Scientist: The binder covers a largely nonpolar surface of strands and loops on a bacterial molybdopterin synthase sulfur carrier subunit, including its C-terminal tail.

The target sequence is MNRVIIELWLWLGNELQGDFESPSLMRSFREEKIEEGTNIRQLLDLLARRYPPLARVVFDLEAQRLHPYVVLNYNGSVISPYVVYDQVLQDGDKITVLPMYMGG

The starting minibinder, with three helices, is SIEEQLERAKTPKDKEDFRRFIKLTIKDLEYLAKNARDDEADREQKEIYIRGARIYRKALKKLEKLMQ

Computed backbone of the complex, before any changes:
């Protein structure tokens, strides 16, 4: 089993069943245990199935793609939504989700 | 909207976290816009990244004035 850190820059932390630590108003994180060989797409699918707000805001389960108004960061580097879903996660990796608040 | 989220950041710590979020998001949006591929679907998404970065840079200036 590998451990990955999921960091959410979302006001949704208090809607995630208390499973995430929230050191500030908009930042939440959780350590997730995954099988060896799990890639980023599979992790996002798992999170979206477990947490309906993430299916709504972050990862479209039907399209198997990030929602258009979300930026994904892997270990400090931005990931293109078109190319990198097959990156296999390693122990200690960190995924950061950055929503784009475009409305208003 | 990003402006509504800005108003929720009441404390100095919340404002600093919000500033970090905005700066990181701008950096990533500008990188994605610069590296977008040249097909029509990518062009529409590229415009989203450019507009988002512009909106967020405006919000960053507003936030930094409030933090002075």
């Amino acid at each position: 089993m590998n451990r990955v850190i999921i960091e959410l820059w979302l006001w949704l932390g208090n809607e995630l069943q208390g499973d995430f630590e929230s050191p500030s108003l908009m930042r939440s994180f959780r350590e997730e245990k995954i099988e060896e060989g799990t890639n980023i797409r599979q992790l996002l699918d798992l999170l979206a199935r477990r947490y309906p707000p993430l299916a709504r805001v972050v990862f479209d389960l039907e399209a198997q793609r990030l929602h258009p108004y979300v930026v994904l960061n892997y270990n400090g580097s931005v990931i293109s939504p078109y190319v990198v879903y097959d990156q296999v996660l390693q122990d200690g990796d960190k995924i950061t989700v950055l929503p784009m608040y475009m409305g208003g | 909207s990003i402006e509504e989220q800005l108003e929720r950041a009441k404390t100095p710590k919340d404002k600093e976290d919000f500033r970090r979020f905005i700066k990181l998001t701008i950096k990533d949006l500008e990188y994605l816009a610069k590296n977008a591929r040249d097909d029509e679907a990518d062009r529409e998404q590229k415009e989203i990244y450019i507009r988002g970065a512009r909106i967020y840079r405006k919000a960053l200036k507003k936030l930094e004035k409030l933090m002075q």

Colleague: The structures and binding outcomes are all computed, with nothing measured. Each design is compared with the parent, the best sequence so far. Substitutions are always in the binder.

Scientist: Is Tyr31Pro + Asp42Val + Tyr56Phe expected to raise or lower affinity?

Colleague: To lower it sharply, with no reliable pose predicted. In the parent, Tyr31 rests on target Val78, Asp42 on Tyr82, and Tyr56 hydrogen-bonds to the backbone of Pro99 and Tyr101. Phenylalanine lacks that hydroxyl, and proline may disrupt helix 2.

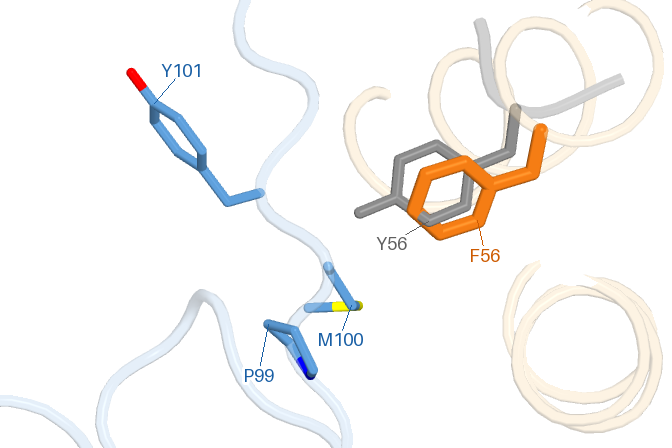
Tyr56Phe beside target Pro99, Met100 and Tyr101, with the old side chain gray, the new orange and target residues blue. Dashes in these pictures mark polar contacts in a single prediction; the text follows the consensus of the predictions, so the two can differ.

Scientist: Does Tyr31Thr + Ile55Leu give the target a stronger partner?

Colleague: No, a much weaker one is predicted, without a dependable pose. Ile55 only grazes target Met102. Threonine is short and a poor helix former, so it may not replace Tyr31 against target Val78.

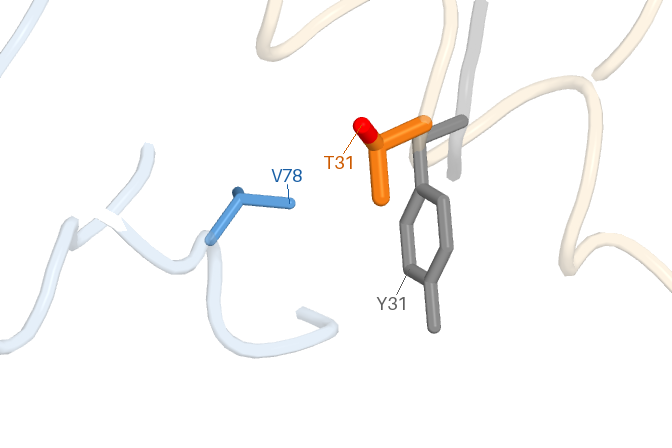
Tyr31Thr beside target Val78.

Scientist: What does Ser1Gly + Glu3Arg do to binding?

Colleague: It weakens predicted binding. Ser1 brushes target Tyr101, Gly103 and Gly104, whereas glycine brushes only Gly103, and position 3 makes no lasting contact either way. Binder Ile48 also leaves target Tyr69, but the cause is unclear.

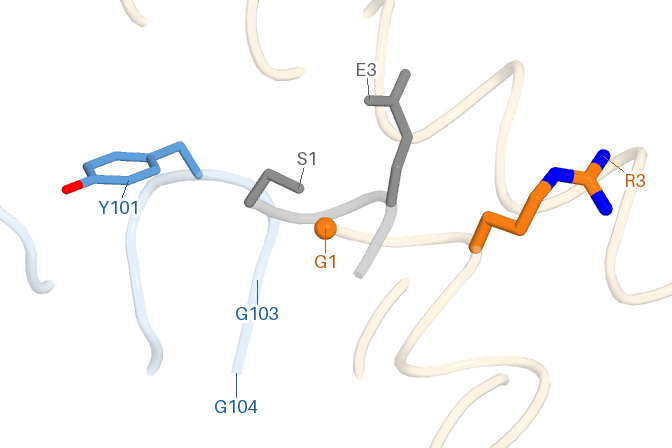
Ser1Gly + Glu3Arg with target Tyr101, Gly103 and Gly104.

Scientist: Would Arg8Ile + Gly52Met bind any differently from the parent?

Colleague: Yes, far more weakly in the prediction, which finds no convincing pose. Arg8 lies against target Trp11, and Gly52 sits close to Met102. Isoleucine may suit the ring poorly, or methionine may crowd the tail.

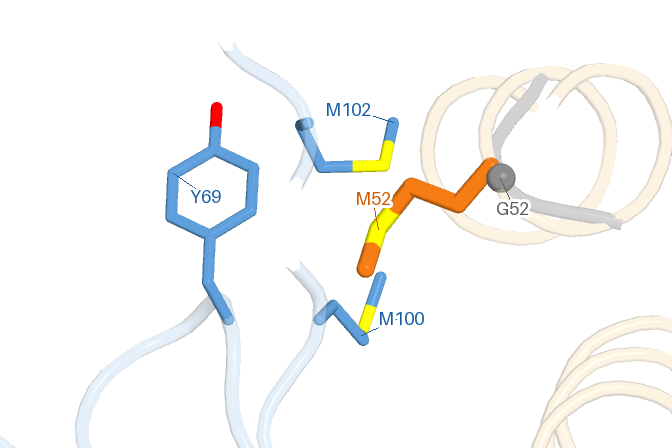
Gly52Met, laid onto the parent's pose, near target Tyr69, Met100 and Met102.

Scientist: Should Lys13Ala + Arg20Gln + Tyr56His enhance or reduce affinity?

Colleague: It is expected to enhance it, and this becomes the parent. Gln20 removes a positive charge near target Arg27, plausibly easing repulsion. Ala13 gives up only a glancing contact with target Pro23. His56 loses the hydrogen bond to target Pro99, keeps the one to Tyr101 and packs against Met100 and Tyr101. No single substitution can take the credit.

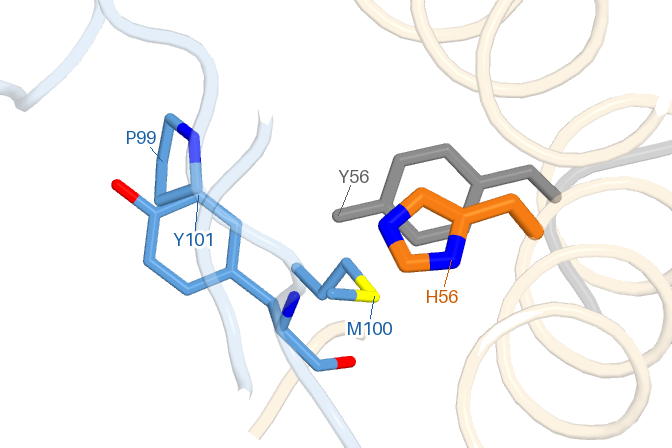
Tyr56His beside target Pro99, Met100 and Tyr101.

Scientist: Does Asp17Met + Phe18Val + Phe21Ile make a stronger partner?

Colleague: No, a weaker one is predicted. Met17 cannot keep aspartate's hydrogen bond to target Ser24. Val18 still touches target Met26, but Ile21 loses Pro99 while retaining Trp9 and Leu98. Smaller side chains probably fill this nonpolar patch less well.

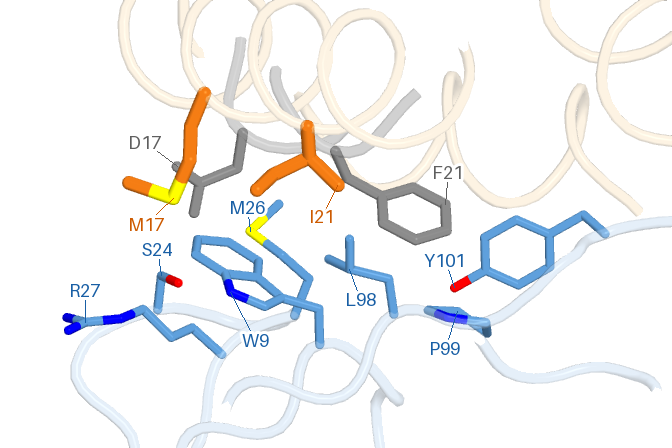
Phe21Ile + Asp17Met near target Trp9, Ser24, Met26, Leu98 and Pro99.

Scientist: How does Ala13Glu + Ile55Leu + His56Tyr affect binding?

Colleague: Predicted binding holds steady, so the parent stays. Glu13 makes no lasting contact, and Leu55 meets target Met102 as isoleucine does. Tyr56 regains the hydrogen bond to target Pro99 but loses histidine's packing, perhaps an even trade.

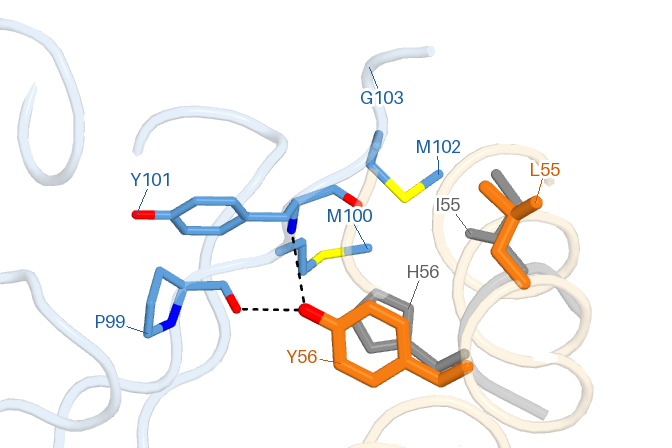
His56Tyr + Ile55Leu along target Pro99 to Gly103.

Scientist: Would Ala13Glu + Ile55Leu alone bind any differently?

Colleague: Essentially no differently, by prediction, and their contacts are unchanged. This design differs from the previous one only at position 56, so histidine and tyrosine look interchangeable here. That suggests the earlier gain owes more to position 13 or 20.

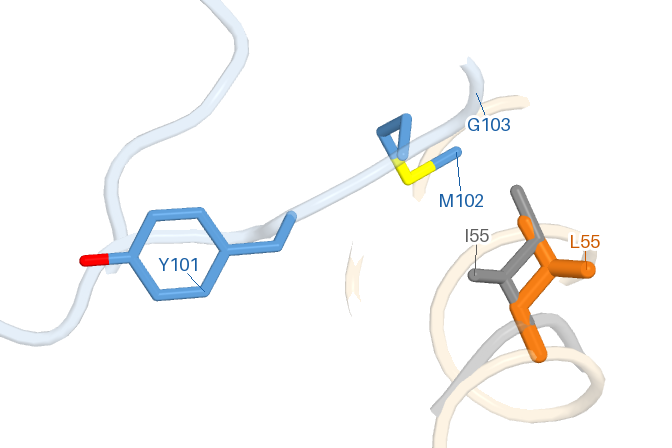
Ile55Leu beside target Tyr101, Met102 and Gly103.

Scientist: Is Arg8Trp + Asp14Met expected to help or hurt affinity?

Colleague: To hurt it greatly, leaving no trustworthy pose. The parent sets Arg8 against target Trp11 and Asp14 against Leu25. Both replacements are more hydrophobic, but they may not fit, and they remove charges that could steady the binder's helices.

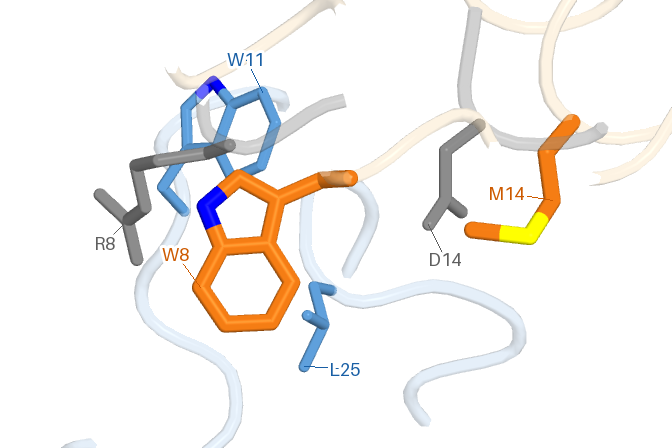
Arg8Trp + Asp14Met beside target Trp11 and Leu25.

Scientist: Is Arg8Gln + Tyr31Met a stronger partner than the parent?

Colleague: No, it is modelled as weaker. Met31 still covers target Val78, but Gln8 only skims Trp11 and Leu25. Arginine's long, positively charged side chain suits an aromatic face, which may explain why designs replacing it suffer.

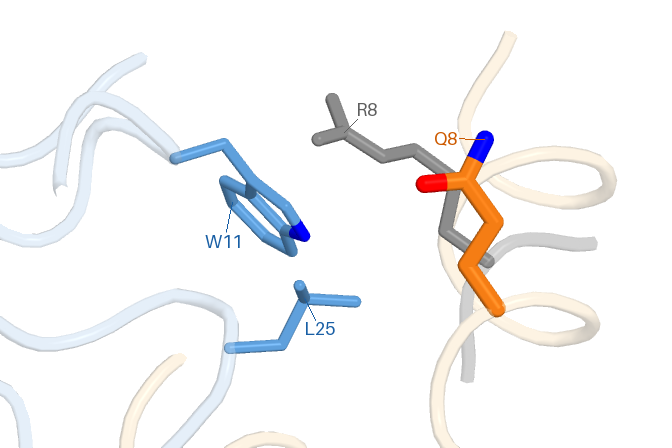
Arg8Gln beside target Trp11 and Leu25.

Scientist: What happens to binding with Asp17Asn + Leu32Phe?

Colleague: Predicted binding falls steeply, and no pose is credible. Asp17 hydrogen-bonds to target Ser24, and Leu32 nestles against Val71 and Val78. Losing the charge could matter, as could forcing a ring against those valines.

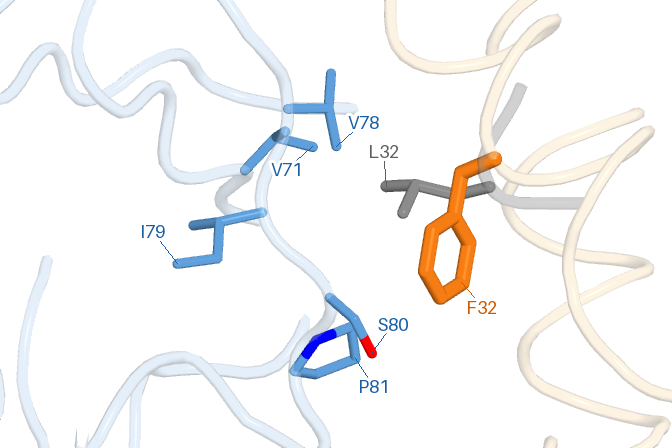
Leu32Phe near target Val71, Val78 and Ser80.

Scientist: Would Glu3Arg + Gln5Ser + Gln20Glu change how tightly it binds?

Colleague: Yes, it is predicted to bind more weakly. Gln5 packs against target Trp11 and Tyr101 and hydrogen-bonds to Trp11, while serine offers only a hydrogen bond to Tyr101. That lost packing may outweigh Glu20's new contact with target Trp9. Arg3 stays off the interface.

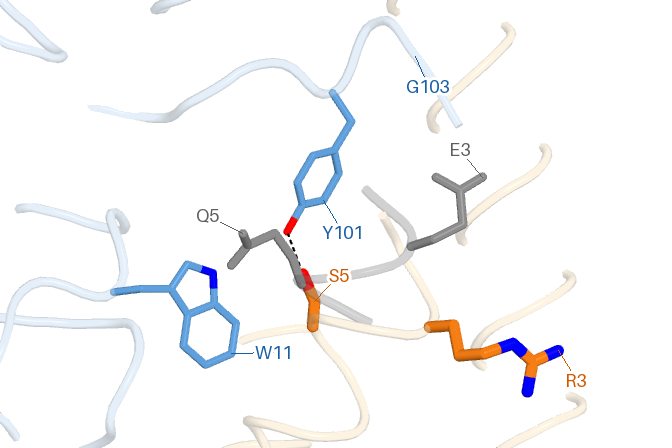
Gln5Ser + Glu3Arg with target Trp11, Tyr101 and Gly103.

Scientist: Should Gln5Asn + Leu29Val raise or lower affinity?

Colleague: It is expected to lower it. Asn5 keeps the hydrogen bond to target Trp11 but packs against neither ring, and Val29 retains Met100 but loses Val71. Both seem to give up useful nonpolar contact.

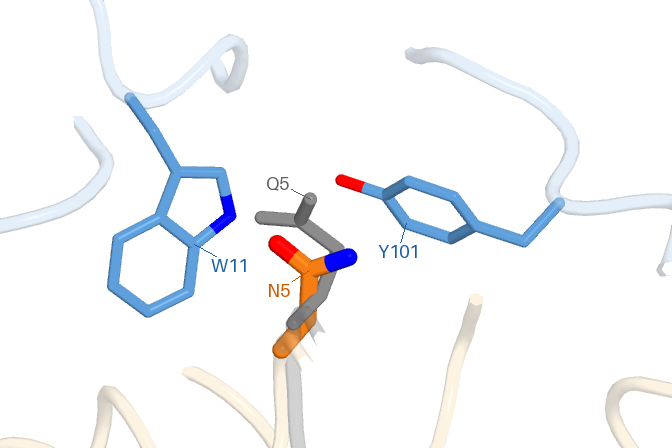
Gln5Asn beside target Trp11 and Tyr101.

Scientist: Does Gln5Val + Ile55Leu give the target a stronger partner?

Colleague: Yes, a stronger one is predicted, and it becomes the parent. Val5 drops the hydrogen bond but packs against both target Trp11 and Tyr101, while Leu55 hardly reaches Met102. Binder Asp14 also gains a hydrogen bond to the backbone of target Leu25. Ile55Leu appears earlier in neutral designs, so valine is the likelier contributor, perhaps because a nonpolar group suits those rings.

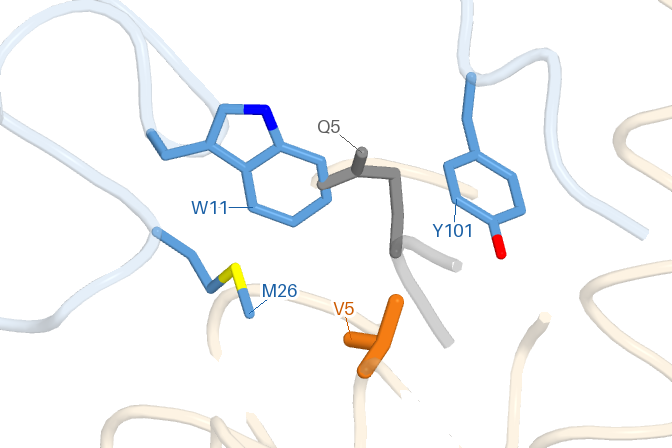
Gln5Val near target Trp11, Met26 and Tyr101.

Scientist: What does Leu24Gln + Leu32Ile + Asp38Glu do to binding?

Colleague: It greatly weakens predicted binding and shifts the pose. Polar Gln24 abandons leucine's contact with target Trp9, and Ile32 trades Val71 for Ser80 while keeping Val78. Position 38 has no lasting contact, so disturbed packing along helix 2 is the likelier cause.

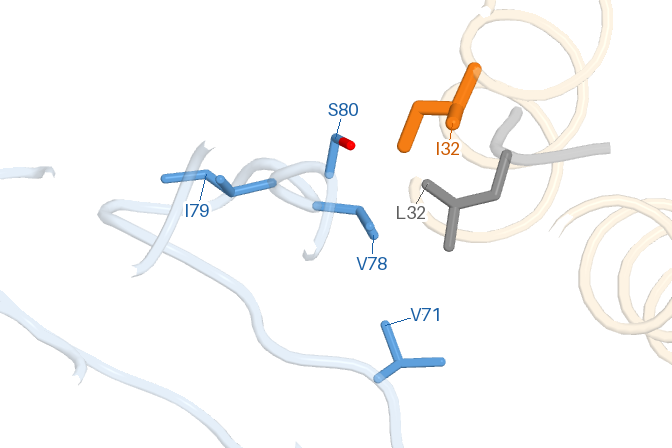
Leu32Ile near target Val71, Val78 and Ser80.

Scientist: Would Phe18Val + Asp38Glu + His56Trp bind any differently?

Colleague: Yes, much more weakly in the model. Phe18 reaches target Leu10, Met26 and Tyr101, whereas valine just brushes Met26. Trp56 moves its backbone hydrogen bond from target Tyr101 to Met100, and binder Ser1 and Ile2 lose their bonds to Tyr101. With Glu38 still off the interface, either other substitution could be responsible.

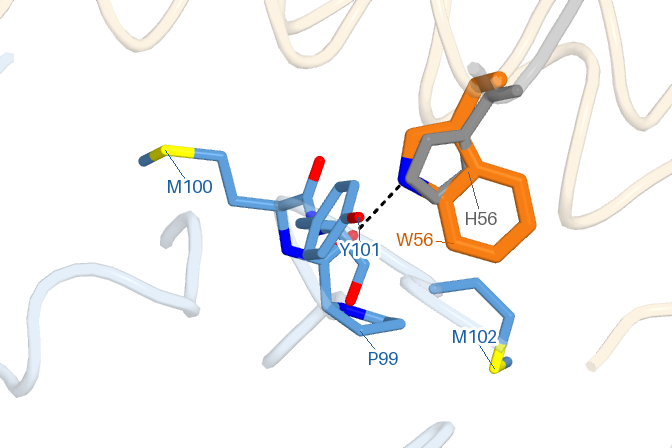
His56Trp along target Pro99 to Met102.

Scientist: Is Phe21Ser + Asp39Met expected to enhance or reduce affinity?

Colleague: To reduce it substantially. Phe21 contacts target Trp9, Leu10, Leu98, Pro99 and Tyr101, but serine touches only Trp9 and Met26. Met39 finds new contacts at target Ile79 and Ser80, apparently too little to repay an emptied hydrophobic center.

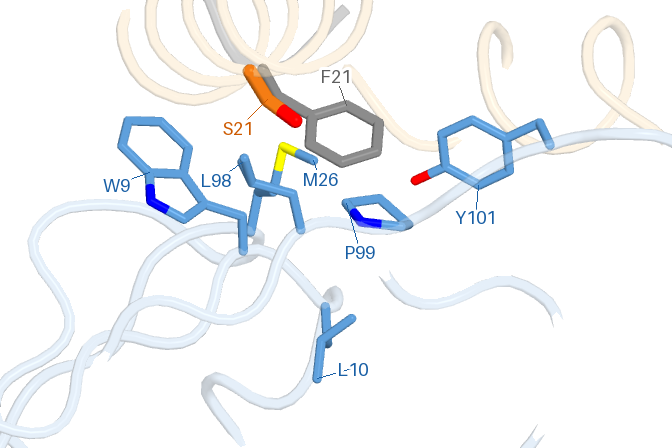
Phe21Ser among target Trp9, Leu10, Met26, Leu98, Pro99 and Tyr101.

Scientist: Does Asp17Glu + His56Tyr make a stronger partner?

Colleague: No, a far weaker one is predicted. Glu17 keeps aspartate's hydrogen bond to target Ser24 and salt bridge with Arg27, and Tyr56 bonds to the tail backbone as before. Elsewhere, binder Ile2 loses target Tyr101, and Asp14 loses its bond to Leu25. Tyrosine is tolerated in an earlier parent, so glutamate's extra length is a suspect, but the local contacts do not explain so large a drop.

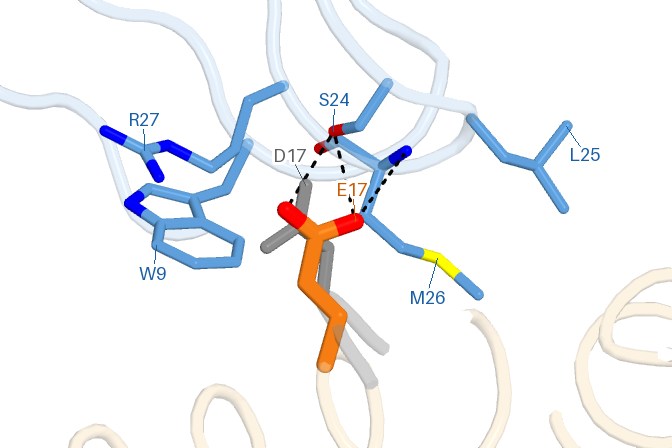
Asp17Glu near target Trp9, Ser24, Met26 and Arg27.

Scientist: How does Phe21Ile + Ala41Glu affect binding?

Colleague: It weakens predicted binding severely. Ile21 holds target Trp9 and Leu98 but loses Leu10, Pro99 and Tyr101, while Glu41 gives up only a faint contact with Tyr82. Hydrophobicity alone seems insufficient without the ring's reach.

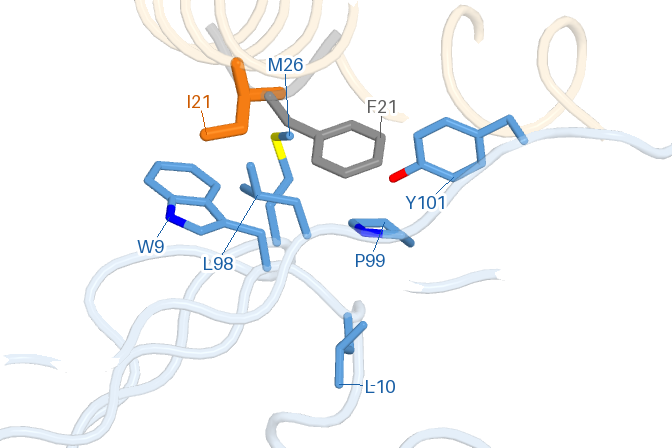
Phe21Ile among target Trp9, Leu10, Met26, Leu98, Pro99 and Tyr101.

Scientist: Which design is best overall?

Colleague: The one carrying Gln5Val + Lys13Ala + Arg20Gln + Ile55Leu + Tyr56His, which has a confident modelled interface and is predicted to bind far better than the start.

Its sequence is SIEEVLERAKTPADKEDFRQFIKLTIKDLEYLAKNARDDEADREQKEIYIRGARLHRKALKKLEKLMQ

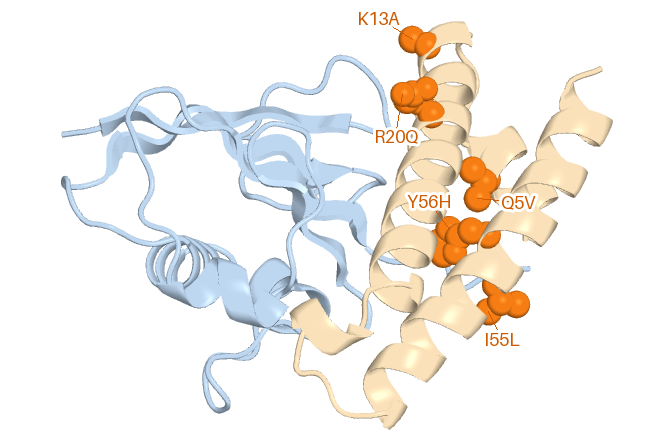
The whole final complex, with the target pale blue, the binder pale orange and side chains differing from the start as orange spheres.

Scientist: So what does this target want from a binder?

Colleague: The predictions favor a hydrophobic center, with Phe18 and Phe21 covering the patch around target Leu10 and Tyr101, Leu24 against Trp9, and Leu29, Tyr31 and Leu32 over Val71 and Val78. They favor valine at binder position 5, against target Trp11 and Tyr101, and arginine at 8, against Trp11. At the edge, they favor Asp17 facing target Ser24 and Arg27, with neutral glutamine nearby at 20. Binder position 56 suits a ring that hydrogen-bonds to the tail backbone, with histidine retained and tyrosine tolerated in one setting.

They disfavor shrinking either phenylalanine, short polar residues at 5, replacing Arg8, Asp17 or Leu32, proline or threonine at 31, and possibly bulk at 52. Since the substitutions come in groups, these preferences for individual positions remain inferences.